User: The target is a rhodanese-like domain-containing protein from Haloferula.

Target sequence: MNSLARLVCFGILPMAISACTQSPAPEVIQTTPPAEAPAASPPTEKPDRPEAEIETAPIKEIDITQLFTLKTDGKTLIYDVRLPLYYQLGHIDGAILFYPKPFDEAFDKEEAQMKNALSEGKEIVLYCGGADCHDSHIVAKMIAERGIPVSVYSGGWAEWKTVGIE

Starting minibinder sequence: QSPEESIFEFLQALKEYIRRILESKGLGHLADESSSYSIDYENKRVDFYADARAFSKKELKKFLEHIEDFLDYLEDNGYTIIFEVDGPRQ

Predicted starting complex, target first:
Amino acid sequence: MNSLARLVCFGILPMAISACTQSPAPEVIQTTPPAEAPAASPPTEKPDRPEAEIETAPIKEIDITQLFTLKTDGKTLIYDVRLPLYYQLGHIDGAILFYPKPFDEAFDKEEAQMKNALSEGKEIVLYCGGADCHDSHIVAKMIAERGIPVSVYSGGWAEWKTVGIE
Amino acid sequence: QSPEESIFEFLQALKEYIRRILESKGLGHLADESSSYSIDYENKRVDFYADARAFSKKELKKFLEHIEDFLDYLEDNGYTIIFEVDGPRQ
């Protein structure tokens, strides 16, 4: 079941009556959920290996010691794949926000810098909130499918912040 | 991390964002009372209130953008949100 959120913002009347504060359920209407994901797919769409010829690049895992070493040596380009709010509240020093919604927009913006970093021998590292966050692996897969090798730092912001390195 | 933990984390981040804005204006002592929320995990509903009357228009716009960034996550997990903000008059 899809749900809609309603955002209401007023600063008009001297509080006499603010529609924002009328608590009963917002009248937010349920959209018919869009045909989700369009997924609608034709089940026989399994093309034979169309993308396989693109040779997916490798993905590897690194830990906090490896990331710290890469940072100290100047050999990494670090991307934070969390929500912009989280990045604004705190992130690994030097990390660039790569918010993957939509993925293609973020990738198109960063592709040249990723390729340049690789040509300089740097390692591209992705991280998200912590060990329970799968977004960095999801984004890593999408980047690797575009032929760019990446590493995932699974400890994420939670570990980095706790150690006090930031 | 479970959706419930992620939702709680996001709402706490919104409160921290509000606190930082209020602190920048010398109003940090009002931070705890300037927002409140409740989460109904059984019915998958979130209610969040913010008193943003001290925000500038730019701060309010950015605050609303942060909420919009999370709406897809809520929808993907079957949650609705009721978000109410008392914004600045001018």

Expert: All structures and binding effects discussed here are computed predictions, not measurements.

User: What do Asp86Asn and Arg89Val do to the binder?

Expert: The predicted effect is neutral, so the starting design remains the running best. In the third strand, Asn86 only brushes target Phe10, as aspartate does. In the following loop, Val89 settles against target Ile12, which arginine merely grazes, but without evident benefit.

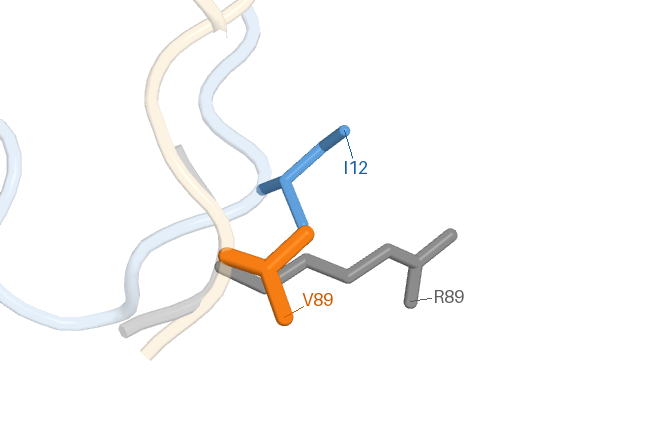
Arg89Val beside target Ile12, with the old side chain gray, the new one orange and target residues blue. Dashes in these pictures mark polar contacts in a single prediction; a bond that most other predictions lack is treated as absent in the text.

User: And Arg45Tyr with Leu64Phe?

Expert: This variant comes out ahead in the prediction and becomes the running best. Neither position, in the binder's second strand and third helix respectively, keeps hold of the target before or after. The binder sits differently, but direct contacts don't explain the gain.

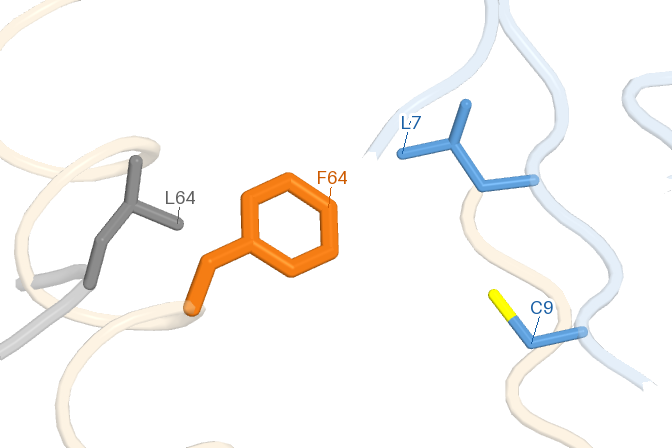
Leu64Phe with target Leu7 and Cys9.

User: What about Arg20Lys, in the first helix?

Expert: The predicted effect is negative, and arginine stays. Arg20 lies against target Leu89 and hydrogen-bonds to its backbone. Lysine keeps the charge and the packing but loses the bond, suggesting that arginine's longer reach and guanidinium group matter here.

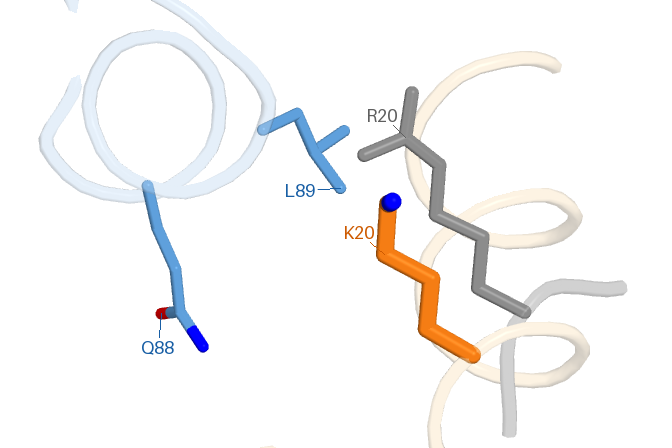
Arg20Lys with target Gln88 and Leu89.

User: How do Glu68Ser, Glu84Asp and Asp86Asn fare together?

Expert: They come out behind in the prediction and are dropped. Position 68, in the third helix, has no lasting target contact either way. Strand positions 84 and 86 lose faint touches with target Arg6 and Leu4, and binder Glu9 leaves target Tyr86. No single mutation can be blamed.

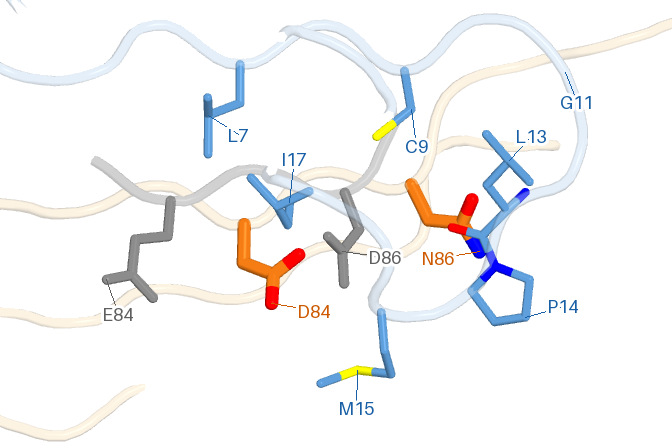
Asp86Asn and Glu84Asp with target residues including Leu7, Cys9 and Gly11.

User: What happens with His66Tyr and Phe83Ala?

Expert: The prediction is about level, leaving the running best unchanged. In the third helix, His66 rests on target Pro84 and Leu85 and hydrogen-bonds to Gln88; tyrosine touches the same residues without that bond. In the third strand, Phe83 skims target Leu7, while alanine skims Leu7 through Cys9. Binder Asp76 gains a salt bridge to target Lys101, so gains and losses may cancel.

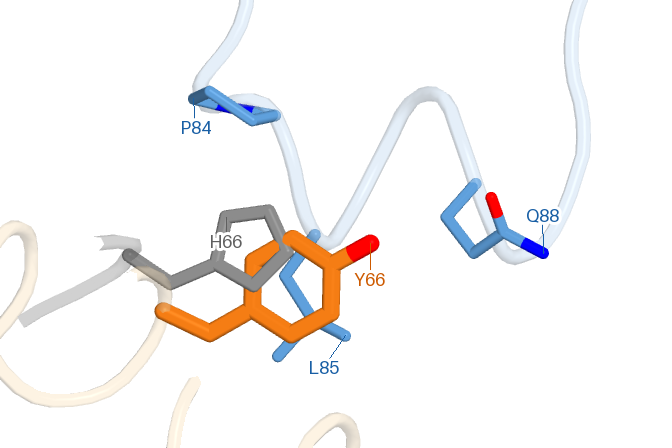
His66Tyr with target Pro84, Leu85 and Gln88.

User: And Asp69Gln, Asp76Glu and Gly87Val?

Expert: The predicted effect is strongly negative, so none is kept. In the third helix, Gln69 still meets target Pro84 and Tyr99, but the hydrogen bond from this position's backbone to Tyr99 disappears. In the loops, Glu76 approaches the like-charged target Glu36, while Val87 gains a backbone bond with target Ala5. New strand and helix contacts with target Cys9 and Gly11 also appear, but the lost bond and repulsion plausibly outweigh the gains.

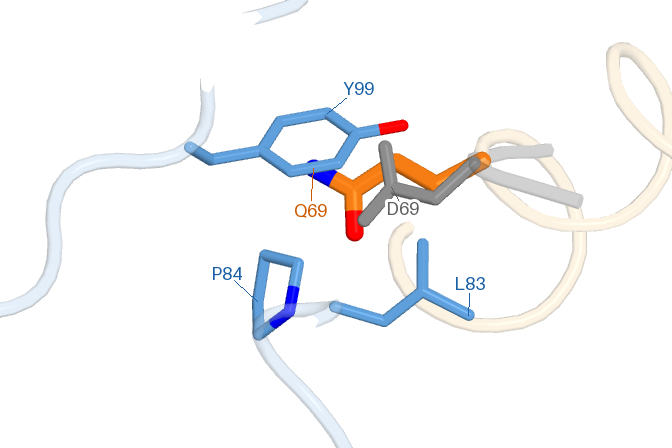
Asp69Gln with target Leu83, Pro84 and Tyr99.

User: What does Gly87Leu do alone?

Expert: It falls behind in the prediction, and glycine stays. Unlike glycine, leucine pairs its backbone with target Ala5 and leans on Leu7, while binder Asp69 slides from target Pro84 to Leu83. As with valine, gripping the target's N-terminal stretch here may disturb the third helix's fit.

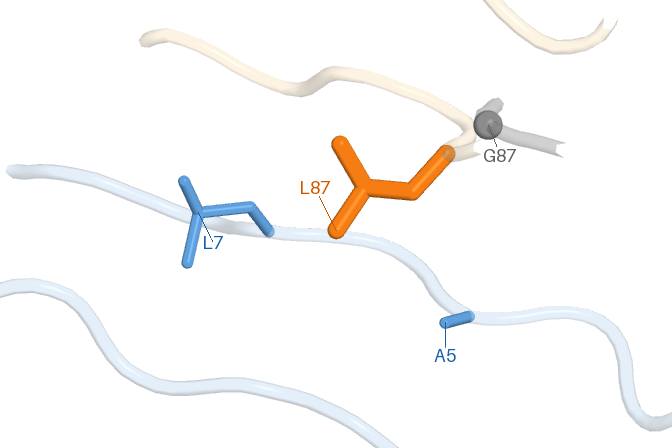
Gly87Leu with target Ala5 and Leu7.

User: How about Asp72Trp, Gly78Leu and Thr80Ser?

Expert: The predicted effect is positive, making this the running best. In the third helix, Asp72 grazes target Lys101, and tryptophan lightly touches Tyr99 too. Loop position 78 loses a faint touch with target Thr32, and strand position 80 stays out of contact.

As the binder resettles, its Tyr73 meets target Leu83 and hydrogen-bonds to Asp135, its Ile82 reaches target Val8, and its Phe10 leaves Leu83. The new contacts may explain the gain, though no one mutation can take the credit.

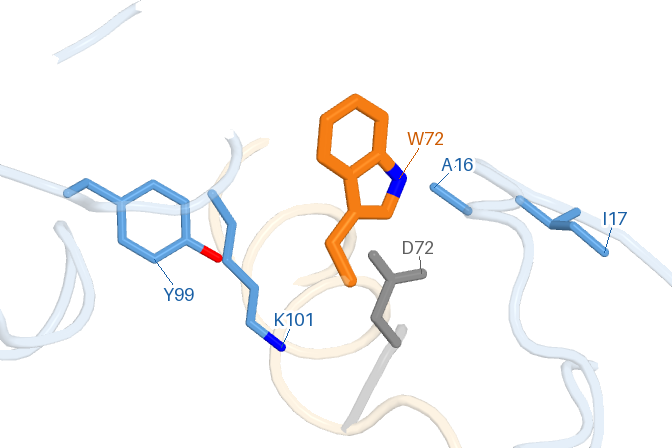
Asp72Trp with target residues including Tyr99 and Lys101.

User: What comes of Phe10Leu, Asn77Tyr and Pro88Ala?

Expert: This variant lands far behind in the prediction and is set aside. In the first helix, Phe10 covers target Leu85 and Tyr86; leucine keeps Tyr86, backbone bond included, but trades Leu85 for Leu83. The two loop positions make little or no contact either way. Binder Glu9 loses target Tyr86, and the hydrogen bonds from binder Asp69 and Tyr73 break. The aromatic ring may help seat the binder, though its role isn't isolated.

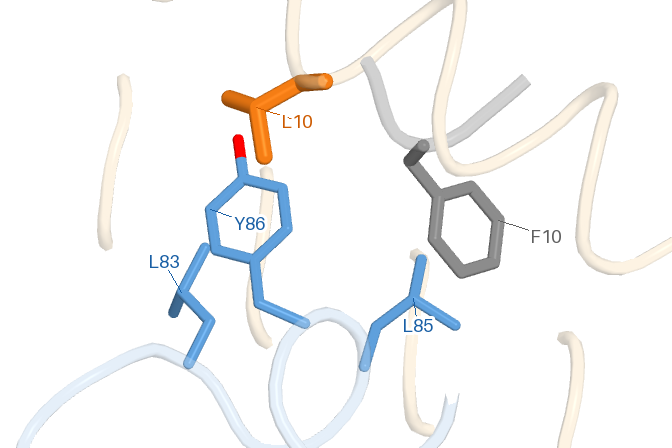
Phe10Leu with target Leu83, Leu85 and Tyr86.

User: And Glu75Lys, in the loop after the third helix?

Expert: It comes out ahead in the prediction and joins the running best. Glu75 forms a salt bridge with target Lys101, whereas lysine has no persistent partner. Binder Trp72, however, now reaches target Pro102. Releasing Lys101 may let the tryptophan nestle into that proline-rich loop, a fit possibly worth more than the salt bridge.

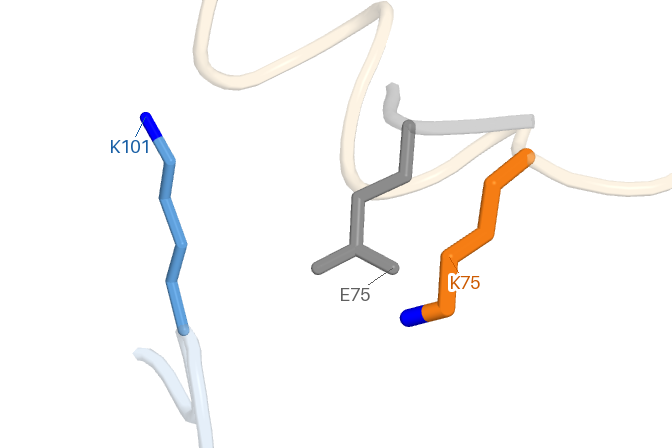
Glu75Lys with target Lys101.

User: What about Phe10Ile, Arg20Leu and Asp76Gly?

Expert: Their predicted effect is strongly negative, and they are discarded. Ile10 moves to target Leu83, giving up Leu85 and the backbone bond to Tyr86. Leu20 only brushes target Leu89, and its side chain cannot make arginine's hydrogen bond. Position 76 remains unengaged. Binder Glu9 and Asp69 also lose target Tyr86 and Tyr99, respectively. This fits the earlier results at positions 10 and 20, without separating their contributions.

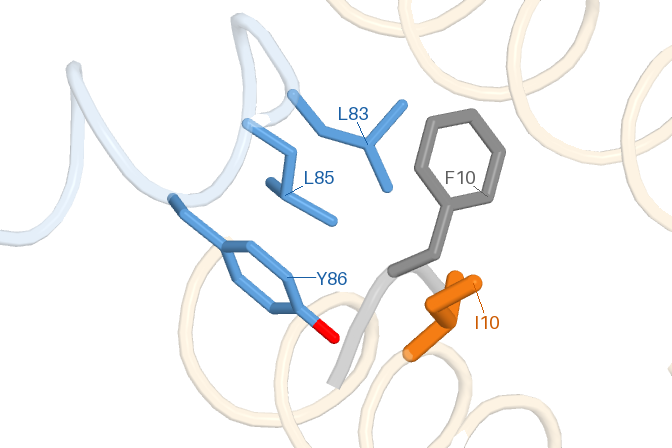
Phe10Ile with target Leu83, Leu85 and Tyr86.

User: How do Tyr73Phe, Leu78Met and Phe83Ile compare?

Expert: They finish far behind in the prediction, so the running best stands. Without the hydroxyl, position 73 loses its hydrogen bond to target Asp135, along with its packing there and against Leu83. Ile83 loses the backbone pairing with target Leu7, and position 78 stays clear of the target. Binder Asp69 slips from target Pro84 toward Leu83, trading its backbone bond to Tyr99 for a side-chain one. The missing hydroxyl is a plausible cause, but untested alone.

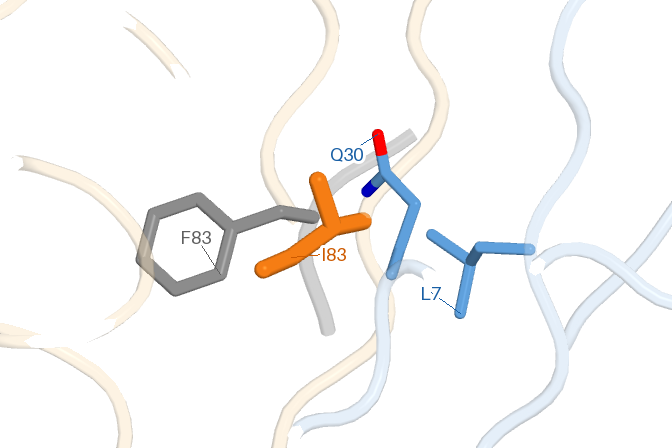
Phe83Ile with target Leu7 and Gln30.

User: What does Leu14Val do in the first helix?

Expert: The predicted effect is large and negative, so leucine stays. Both residues only graze target Leu85, yet binder Asp69 loses target Pro84 and Tyr99, and joins binder Phe10 against Leu83. Valine is shorter and less suited to helices, so it may undermine the packing that positions the two binding helices.

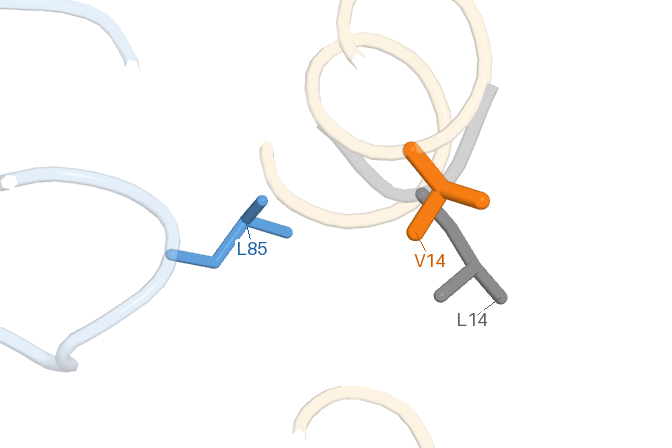
Leu14Val with target Leu85.

User: And Asn77Glu with Leu78His?

Expert: The predicted effect is neutral, and the running best holds. Glu77 picks up a faint touch with target Ile12, while position 78 remains unengaged. This part of the binder's loop seems tolerant.

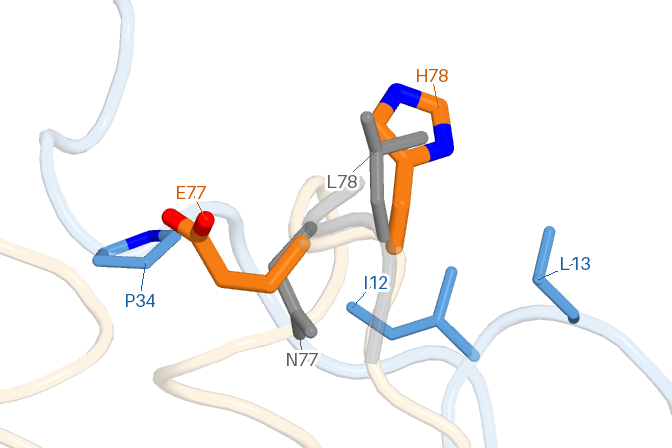
Asn77Glu and Leu78His with target Ile12, Leu13 and Pro34.

User: What about Glu84Met, in the third strand?

Expert: It comes out about even in the prediction and isn't carried forward. Glutamate brushes target Leu7 and methionine brushes Val8, probably too lightly for the added hydrophobicity to matter.

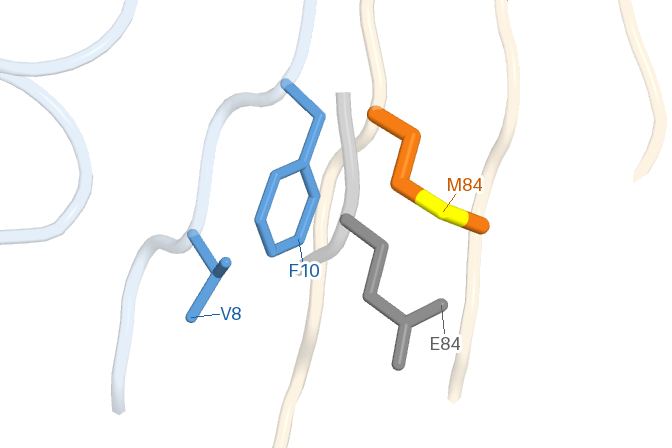
Glu84Met with target Val8 and Phe10.

User: Which design is best overall, and what does this target want?

Expert: The best carries Arg45Tyr, Leu64Phe, Asp72Trp, Glu75Lys, Gly78Leu and Thr80Ser. It comes out far ahead of the start in the prediction, with a confidently modelled interface.

Final sequence: QSPEESIFEFLQALKEYIRRILESKGLGHLADESSSYSIDYENKYVDFYADARAFSKKELKKFFEHIEDFLWYLKDNLYSIIFEVDGPRQ

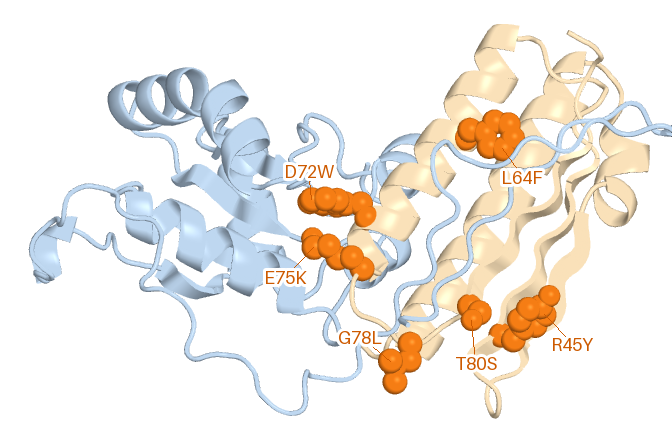
The final complex, with the target pale blue, the binder pale orange and side chains that differ from the start as orange spheres.

The predictions favor two helices covering the target's largely hydrophobic patch from Leu83 to Leu89. In the binder's first helix, that means aromatic Phe10 and Tyr17 and small Ala13 around target Leu85, Glu9 against Tyr86, and Arg20 bonding to the backbone of Leu89. Leu14 seems to provide support.

In the third helix, they favor a ring at position 66 against target Pro84 and Leu85, and Asp69 holding Tyr99 while forming a salt bridge with Lys101. Bulky Trp72 lies along target Tyr99 to Pro102, and Tyr73 offers its hydroxyl to Asp135. Lysine is preferred to glutamate at position 75. Binder positions 83 and 85 pair with the target's N-terminal stretch through their backbones, though added contacts in that region don't reliably help.

The predictions argue against valine at 14, lysine at 20 and bulk at 87, and, less directly, against aliphatic residues at 10 or removing the hydroxyl at 73. Above all, they favor preserving the backbone bond from binder position 69 to target Tyr99, which is lost in every variant that falls far behind.